Engineer: The target is a relaxase/mobilization nuclease domain-containing protein from Streptococcus suis.

Target sequence: NKQGAYSWKSELKEYVEQALTSSVRSSEDFIANLQALGVQVKHRTRQGEPIYLYEFVGQDGKTHKAKDYKLGGTAYERQHLLEKIQEVVRSTS

Starting nanobody, numbered sequentially along its chain: QVQLQESGGGLVQAGGSLRLSCAASGNTDSILGVGWYRQAPGKEREFVAAINIYGRINYADSVKGRFTISRDNAKNTVYLQMNSLKPEDTAVYYCASVNPSYWGQGTQVTVSS

Modelled complex:
Amino acid sequence: NKQGAYSWKSELKEYVEQALTSSVRSSEDFIANLQALGVQVKHRTRQGEPIYLYEFVGQDGKTHKAKDYKLGGTAYERQHLLEKIQEVVRSTS
Amino acid sequence: QVQLQESGGGLVQAGGSLRLSCAASGNTDSILGVGWYRQAPGKEREFVAAINIYGRINYADSVKGRFTISRDNAKNTVYLQMNSLKPEDTAVYYCASVNPSYWGQGTQVTVSS
């Protein structure tokens, strides 16, 4: 792995992780957290399944777009994120 | 626990300006970002602007060039300067934090034609 190299995908993954680790109880909470971190979330489909498309201005000053399944495998896919949120809701309801 | 308190709303004529404030208190060192949202009667709440701890700022297209978000860390306060106000900006404006997620009670902004 290259040391010190900037990666806008790494920056975006960090925002997704920060948004998910707050007191999130719904997809709306997650999306609001991302918005407050500077990430816009759009709804798209992939083969009939809902996905998130993220848009943000990176530290490089450029606008980047990424579909959730392109960030880092299943861990960042919408379905997996929603399952994690549902687990929290079940364990605290 | 974090508490957020909005202020600065009111009645203003079209073309006028208002500055909203979102004062944070409590365990504010953990806040990663603050956003402004608005909700007009009969409409869904919509994103307006946000600033995170890394200095990243984002605006909704409908407010770009007219609204400016800023932060005063010494006062734990985020401001929304709203210029060139239009009747369609009329709404209850809410601030919200991330990590943890807290919402203010909202402040009414009414822009008369």

Analyst: All structures and binding changes here are computed predictions, with nothing measured at the bench.

Engineer: What does S101H do in the binder's CDR3?

Analyst: It brings a predicted gain and becomes the baseline. Serine hydrogen-bonds to target Asn33. Histidine keeps that partner, also bonds to Asp29 and rests against Val24, while its backbone bonds to target Ser23. The larger polar ring probably helps by reaching more of the surface, although binder Arg56 loses a bond to the target's Gln59 backbone.

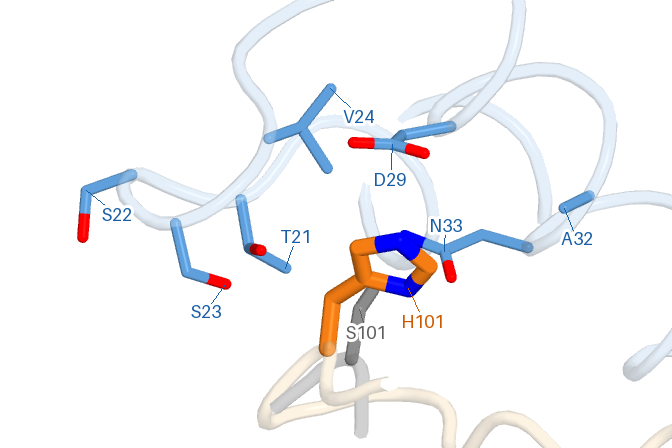
S101H, with the old side chain gray, the new one orange and target residues, including Ser23, Asp29 and Asn33, blue. Only one of the repeated predictions is pictured each time, with dashes for its possible hydrogen bonds; only those that persist from model to model count as bonds in the text.

Engineer: And L32D, in CDR1?

Analyst: That is a predicted loss, so leucine stays. It lies against target Gln18 and Leu37, whereas aspartate finds no lasting partner. Binder Asn52 also loses its hold on target Leu37. A short, charged side chain seems poorly suited to this hydrophobic spot.

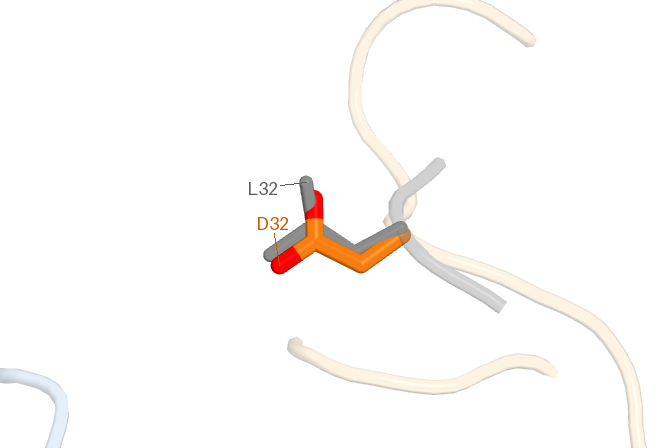
L32D, with the old binder laid onto the new pose and no target residue near enough to draw.

Engineer: What about N99D, in CDR3?

Analyst: A large predicted gain makes this the baseline. Asparagine simply touches target Thr21, while aspartate hydrogen-bonds to Thr21 and Asn33, plausibly because its carboxylate is a strong acceptor. The pose shifts too: binder Tyr37 trades target Ala32 for Gln35, and binder Leu32 and Asn52 engage target Ala36.

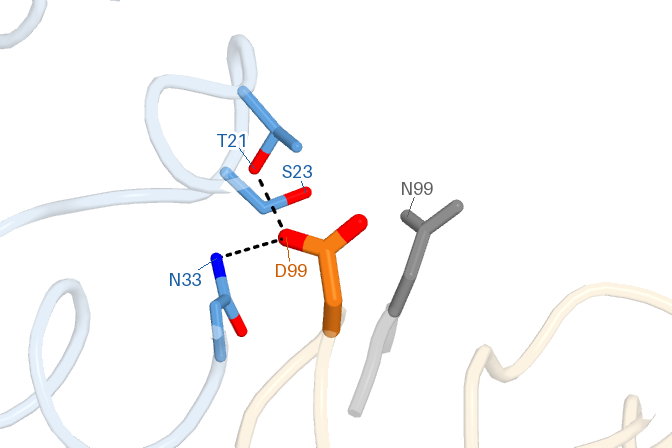
N99D near target Thr21, Ser23 and Asn33, with the old binder laid onto the new pose.

Engineer: How does D99A compare?

Analyst: It gives a large predicted loss. Alanine's methyl group cannot reproduce the hydrogen bonds to target Thr21 and Asn33, which is the likely cause. The variant has no reliable placement, so its own contacts are unknown.

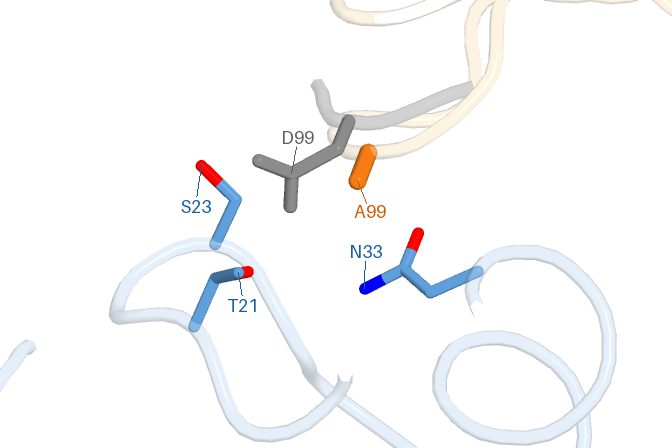
D99A laid onto the earlier pose, beside target Thr21, Ser23 and Asn33.

Engineer: What happens with R56K, in CDR2?

Analyst: The prediction is essentially unchanged, and arginine stays. It hydrogen-bonds to target Tyr15 and the backbones of Leu37 and Val57. Lysine keeps only surface contact with target Leu37 and Gly38, suggesting those bonds are dispensable when another long, positive side chain fills the space.

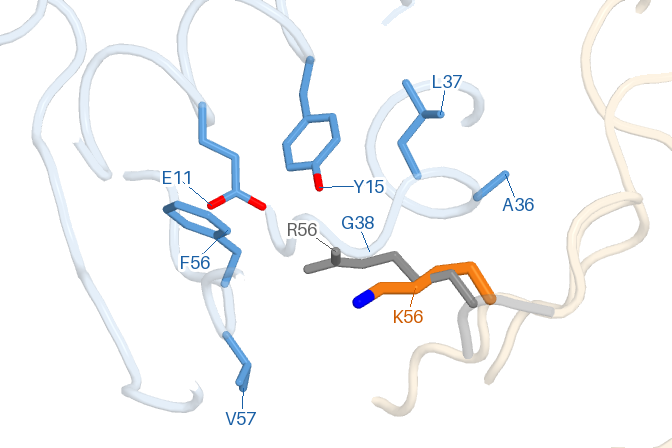
R56K with target Tyr15, Leu37, Gly38 and Val57.

Engineer: And R56S/D99Y?

Analyst: The pair produces a large predicted loss, with no dependable pose. Serine lacks arginine's reach toward target Tyr15, and tyrosine puts a bulky ring where aspartate bonds to target Thr21 and Asn33. Either could contribute.

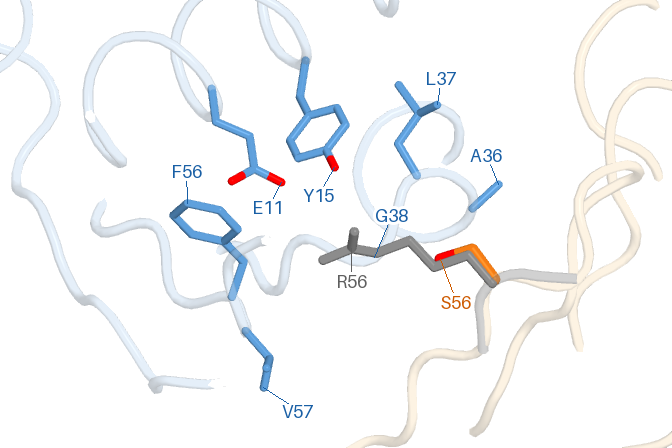
R56S laid onto the earlier pose, near target Tyr15, Leu37 and Val57.

Engineer: How does A50G/N58Q fare in CDR2?

Analyst: The predicted loss is large. Binder Ala50 only grazes target Gln35 and Ala36, while binder Asn58 hydrogen-bonds to the target backbone at Gln35 and Val39. Glutamine may be too long for those bonds, and glycine may loosen the strand, but the placement is too uncertain to tell.

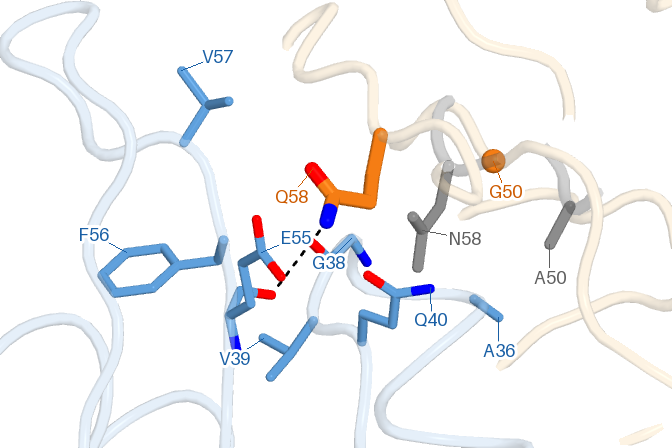
A50G/N58Q with target Ala36, Gly38, Val39 and Gln40.

Engineer: What comes of R56W/D99Q?

Analyst: A large predicted loss, without a trustworthy pose. Rigid tryptophan replaces flexible arginine beside target Leu37 and Gly38, and glutamine removes the charge and adds length near target Thr21. This variant cannot separate their effects.

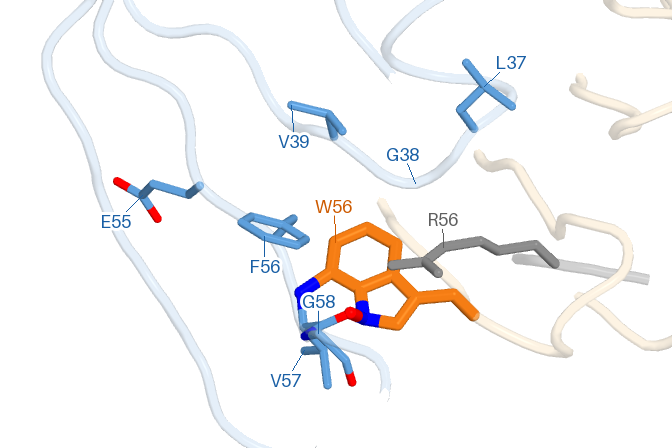
R56W with target Leu37, Gly38, Phe56 and Val57.

Engineer: And L32E/N52L, across CDR1 and CDR2?

Analyst: Together they cause a large predicted loss. Glutamate gives up leucine's contact with target Ala36 and Leu37. Binder Leu52 only brushes those residues and lacks asparagine's hydrogen bond to the Ala36 backbone. The chemistry looks reversed, with charge at a hydrophobic contact and hydrocarbon at a polar one.

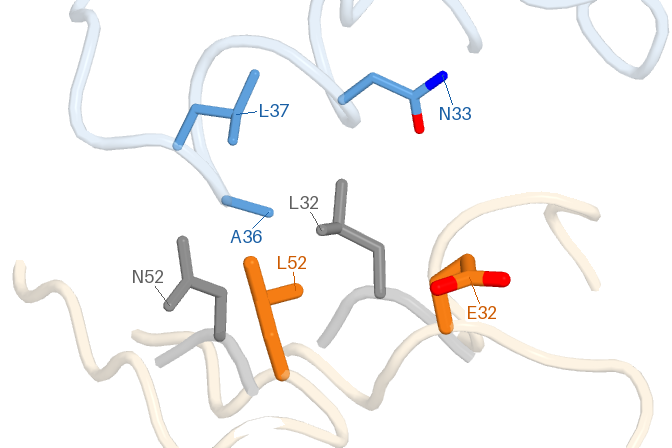
L32E/N52L with target Asn33, Ala36 and Leu37.

Engineer: What does D99P/H101S do to CDR3?

Analyst: It leads to a large predicted loss, and no pose is convincing. Both baseline side chains bond to target Asn33. Proline cannot do so and constrains the loop, while serine has less reach toward target Asp29, so both may matter.

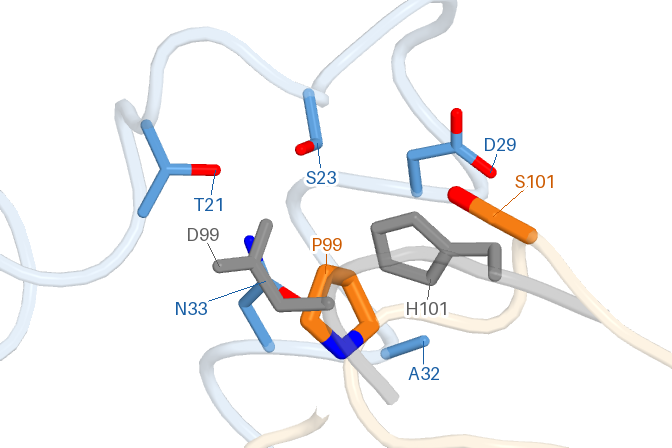
D99P/H101S laid onto the earlier pose, near target Thr21, Asp29 and Asn33.

Engineer: How about N52Y/R56S?

Analyst: This variant shows a large predicted loss. Tyrosine may crowd target Ala36, whose backbone bonds to asparagine, and serine probably cannot span arginine's contacts with target Tyr15 and Val57. Without a reliable pose, both explanations are tentative.

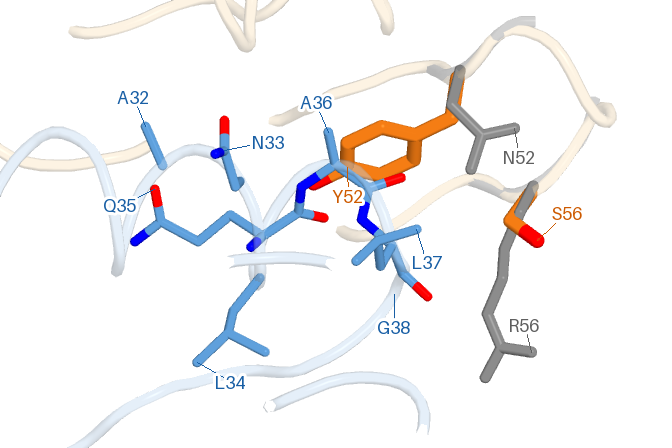
N52Y/R56S laid onto the earlier pose, near target Ala36, Leu37 and Gly38.

Engineer: And N52S alone?

Analyst: It yields a predicted loss. Serine remains in faint contact with target Ala36 but misses the backbone hydrogen bond, and binder Arg56 slips off target Gly38. Polarity alone appears insufficient without asparagine's reach.

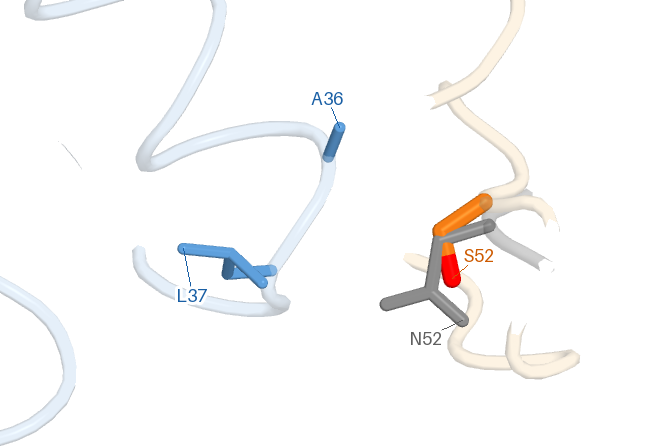
N52S with target Ala36 and Leu37.

Engineer: What about V98N/H101S, in CDR3?

Analyst: A large predicted loss follows. Valine nestles against Ala32, Asn33 and Ala36 on a target helix. Asparagine adds hydrogen bonds to Asn33 and the Ala32 backbone, but serine loses histidine's bonds and only skims target Asp29. The new bonds may not repay burying a polar group, though either replacement could be responsible.

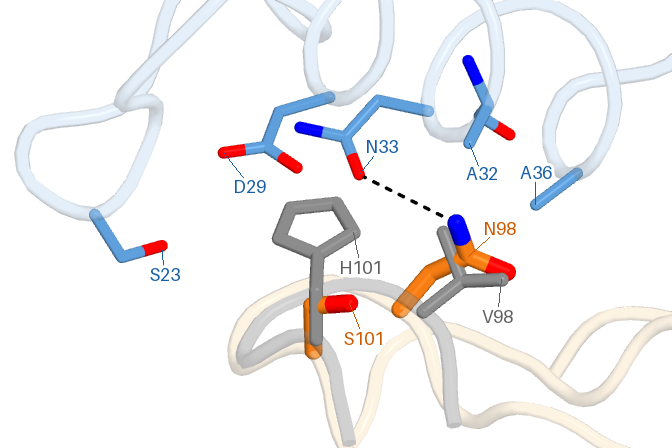
V98N/H101S with target Asp29, Ala32, Asn33 and Ala36.

Engineer: How does L32N turn out?

Analyst: As a large predicted loss, with no dependable placement. Leucine covers target Ala36 and Leu37. Since neutral asparagine and charged aspartate both do worse, the problem is probably lost hydrophobic contact more than charge itself.

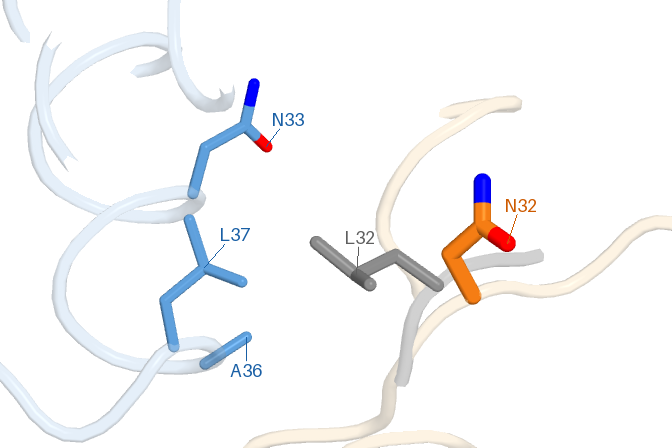
L32N laid onto the earlier pose, beside target Asn33, Ala36 and Leu37.

Engineer: And N58I?

Analyst: That carries a large predicted loss. Isoleucine lies against target Gln35, Gly38, Val39 and Gln40, but cannot make asparagine's hydrogen bonds to the Gln35 and Val39 backbones. It likely covers polar groups without satisfying them.

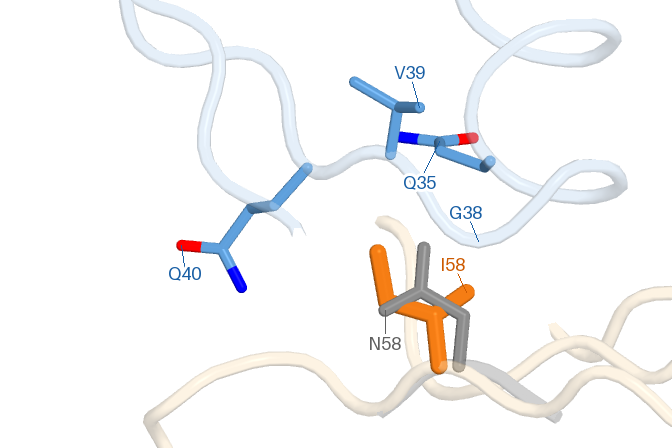
N58I with target Gln35, Gly38, Val39 and Gln40.

Engineer: What does Y59F change in CDR2?

Analyst: The prediction stays about level, so tyrosine remains. Either residue bonds to target Gln40 through its own backbone, which may explain why removing the hydroxyl matters little.

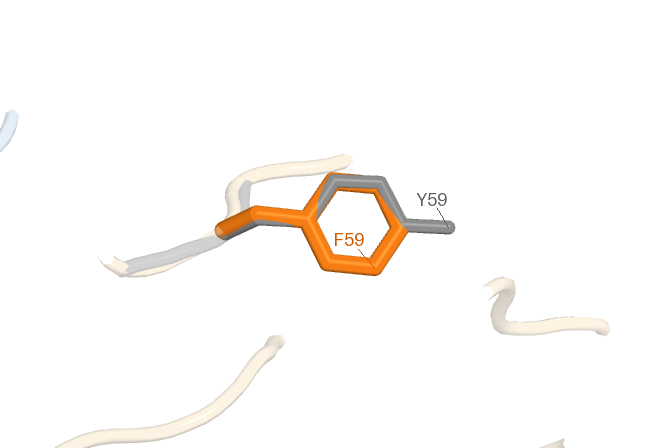
Y59F, with no target residue near enough to draw.

Engineer: What about D99T, in CDR3?

Analyst: The result is a large predicted loss, so aspartate stays. The variant cannot be placed with any certainty. Threonine can form hydrogen bonds, but its branched, neutral side chain probably cannot bridge target Thr21 and Asn33 as the carboxylate does.

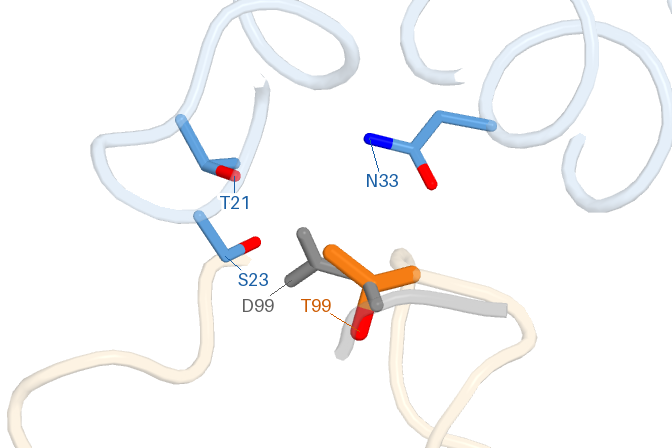
D99T with target Thr21, Ser23 and Asn33.

Engineer: And L32F/Y59L?

Analyst: The pair earns a predicted gain and becomes the baseline. Phenylalanine keeps leucine's contact with target Ala36 and Leu37, and binder Leu59 keeps the backbone bond to target Gln40. Binder Asp99 and His101 gain contact with target Ser23, while binder Asn52, Arg56 and Asp99 shed some packing. The aromatic ring may cover the hydrophobic patch better, but the contacts do not settle the cause, and neither replacement is tested alone.

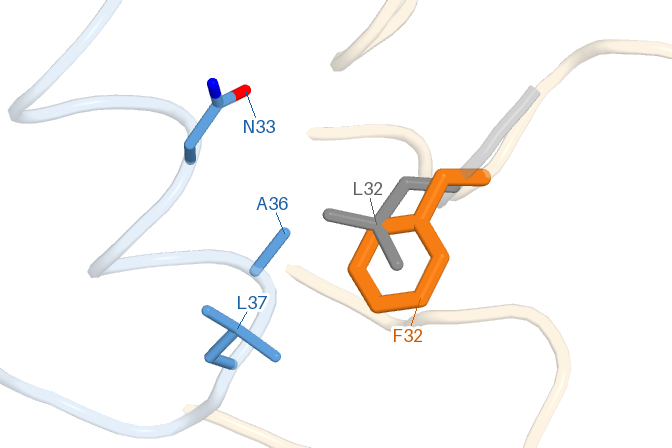
L32F with target Asn33, Ala36 and Leu37.

Engineer: Which design is best overall?

Analyst: The one carrying L32F/Y59L/N99D/S101H, a large predicted gain over the start, with a confidently modelled interface.

Final sequence: QVQLQESGGGLVQAGGSLRLSCAASGNTDSIFGVGWYRQAPGKEREFVAAINIYGRINLADSVKGRFTISRDNAKNTVYLQMNSLKPEDTAVYYCASVDPHYWGQGTQVTVSS

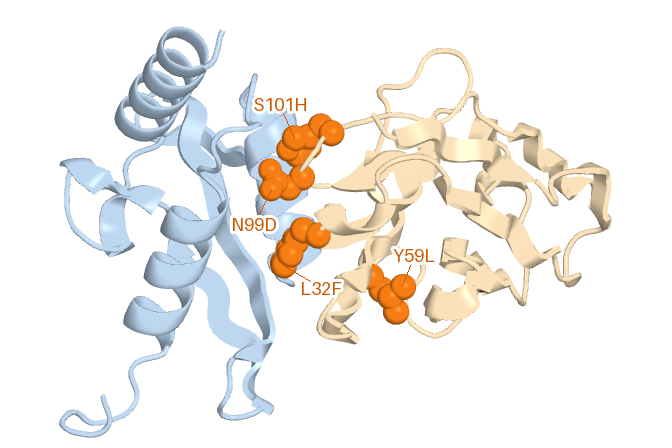
The whole final complex, with the target pale blue, the binder pale orange and the side chains of L32F/Y59L/N99D/S101H as orange spheres.

Engineer: What does this target want from a binder?

Analyst: In CDR3, the predictions favor Asp99 bonding to target Thr21 and Ser23, and His101 reaching target Asp29 and Asn33. Around target Ala36 and Leu37 they favor hydrophobic cover, with phenylalanine or leucine at binder position 32 and probably valine at 98. In CDR2 they favor Asn52 and Asn58 for hydrogen bonds to the target backbone, and accept either arginine or lysine at 56. Binder position 59 appears more tolerant, since it bonds through its backbone. In the framework, binder Tyr37 and Phe47 meet target Gln35, and binder Asp61 forms a salt bridge with target Lys42, though no variant probes them.

The predictions argue against polar or acidic side chains at binder position 32, against giving up the backbone-binding amides at 52 and 58, and against replacing Asp99, where every variant tried brings a large predicted loss.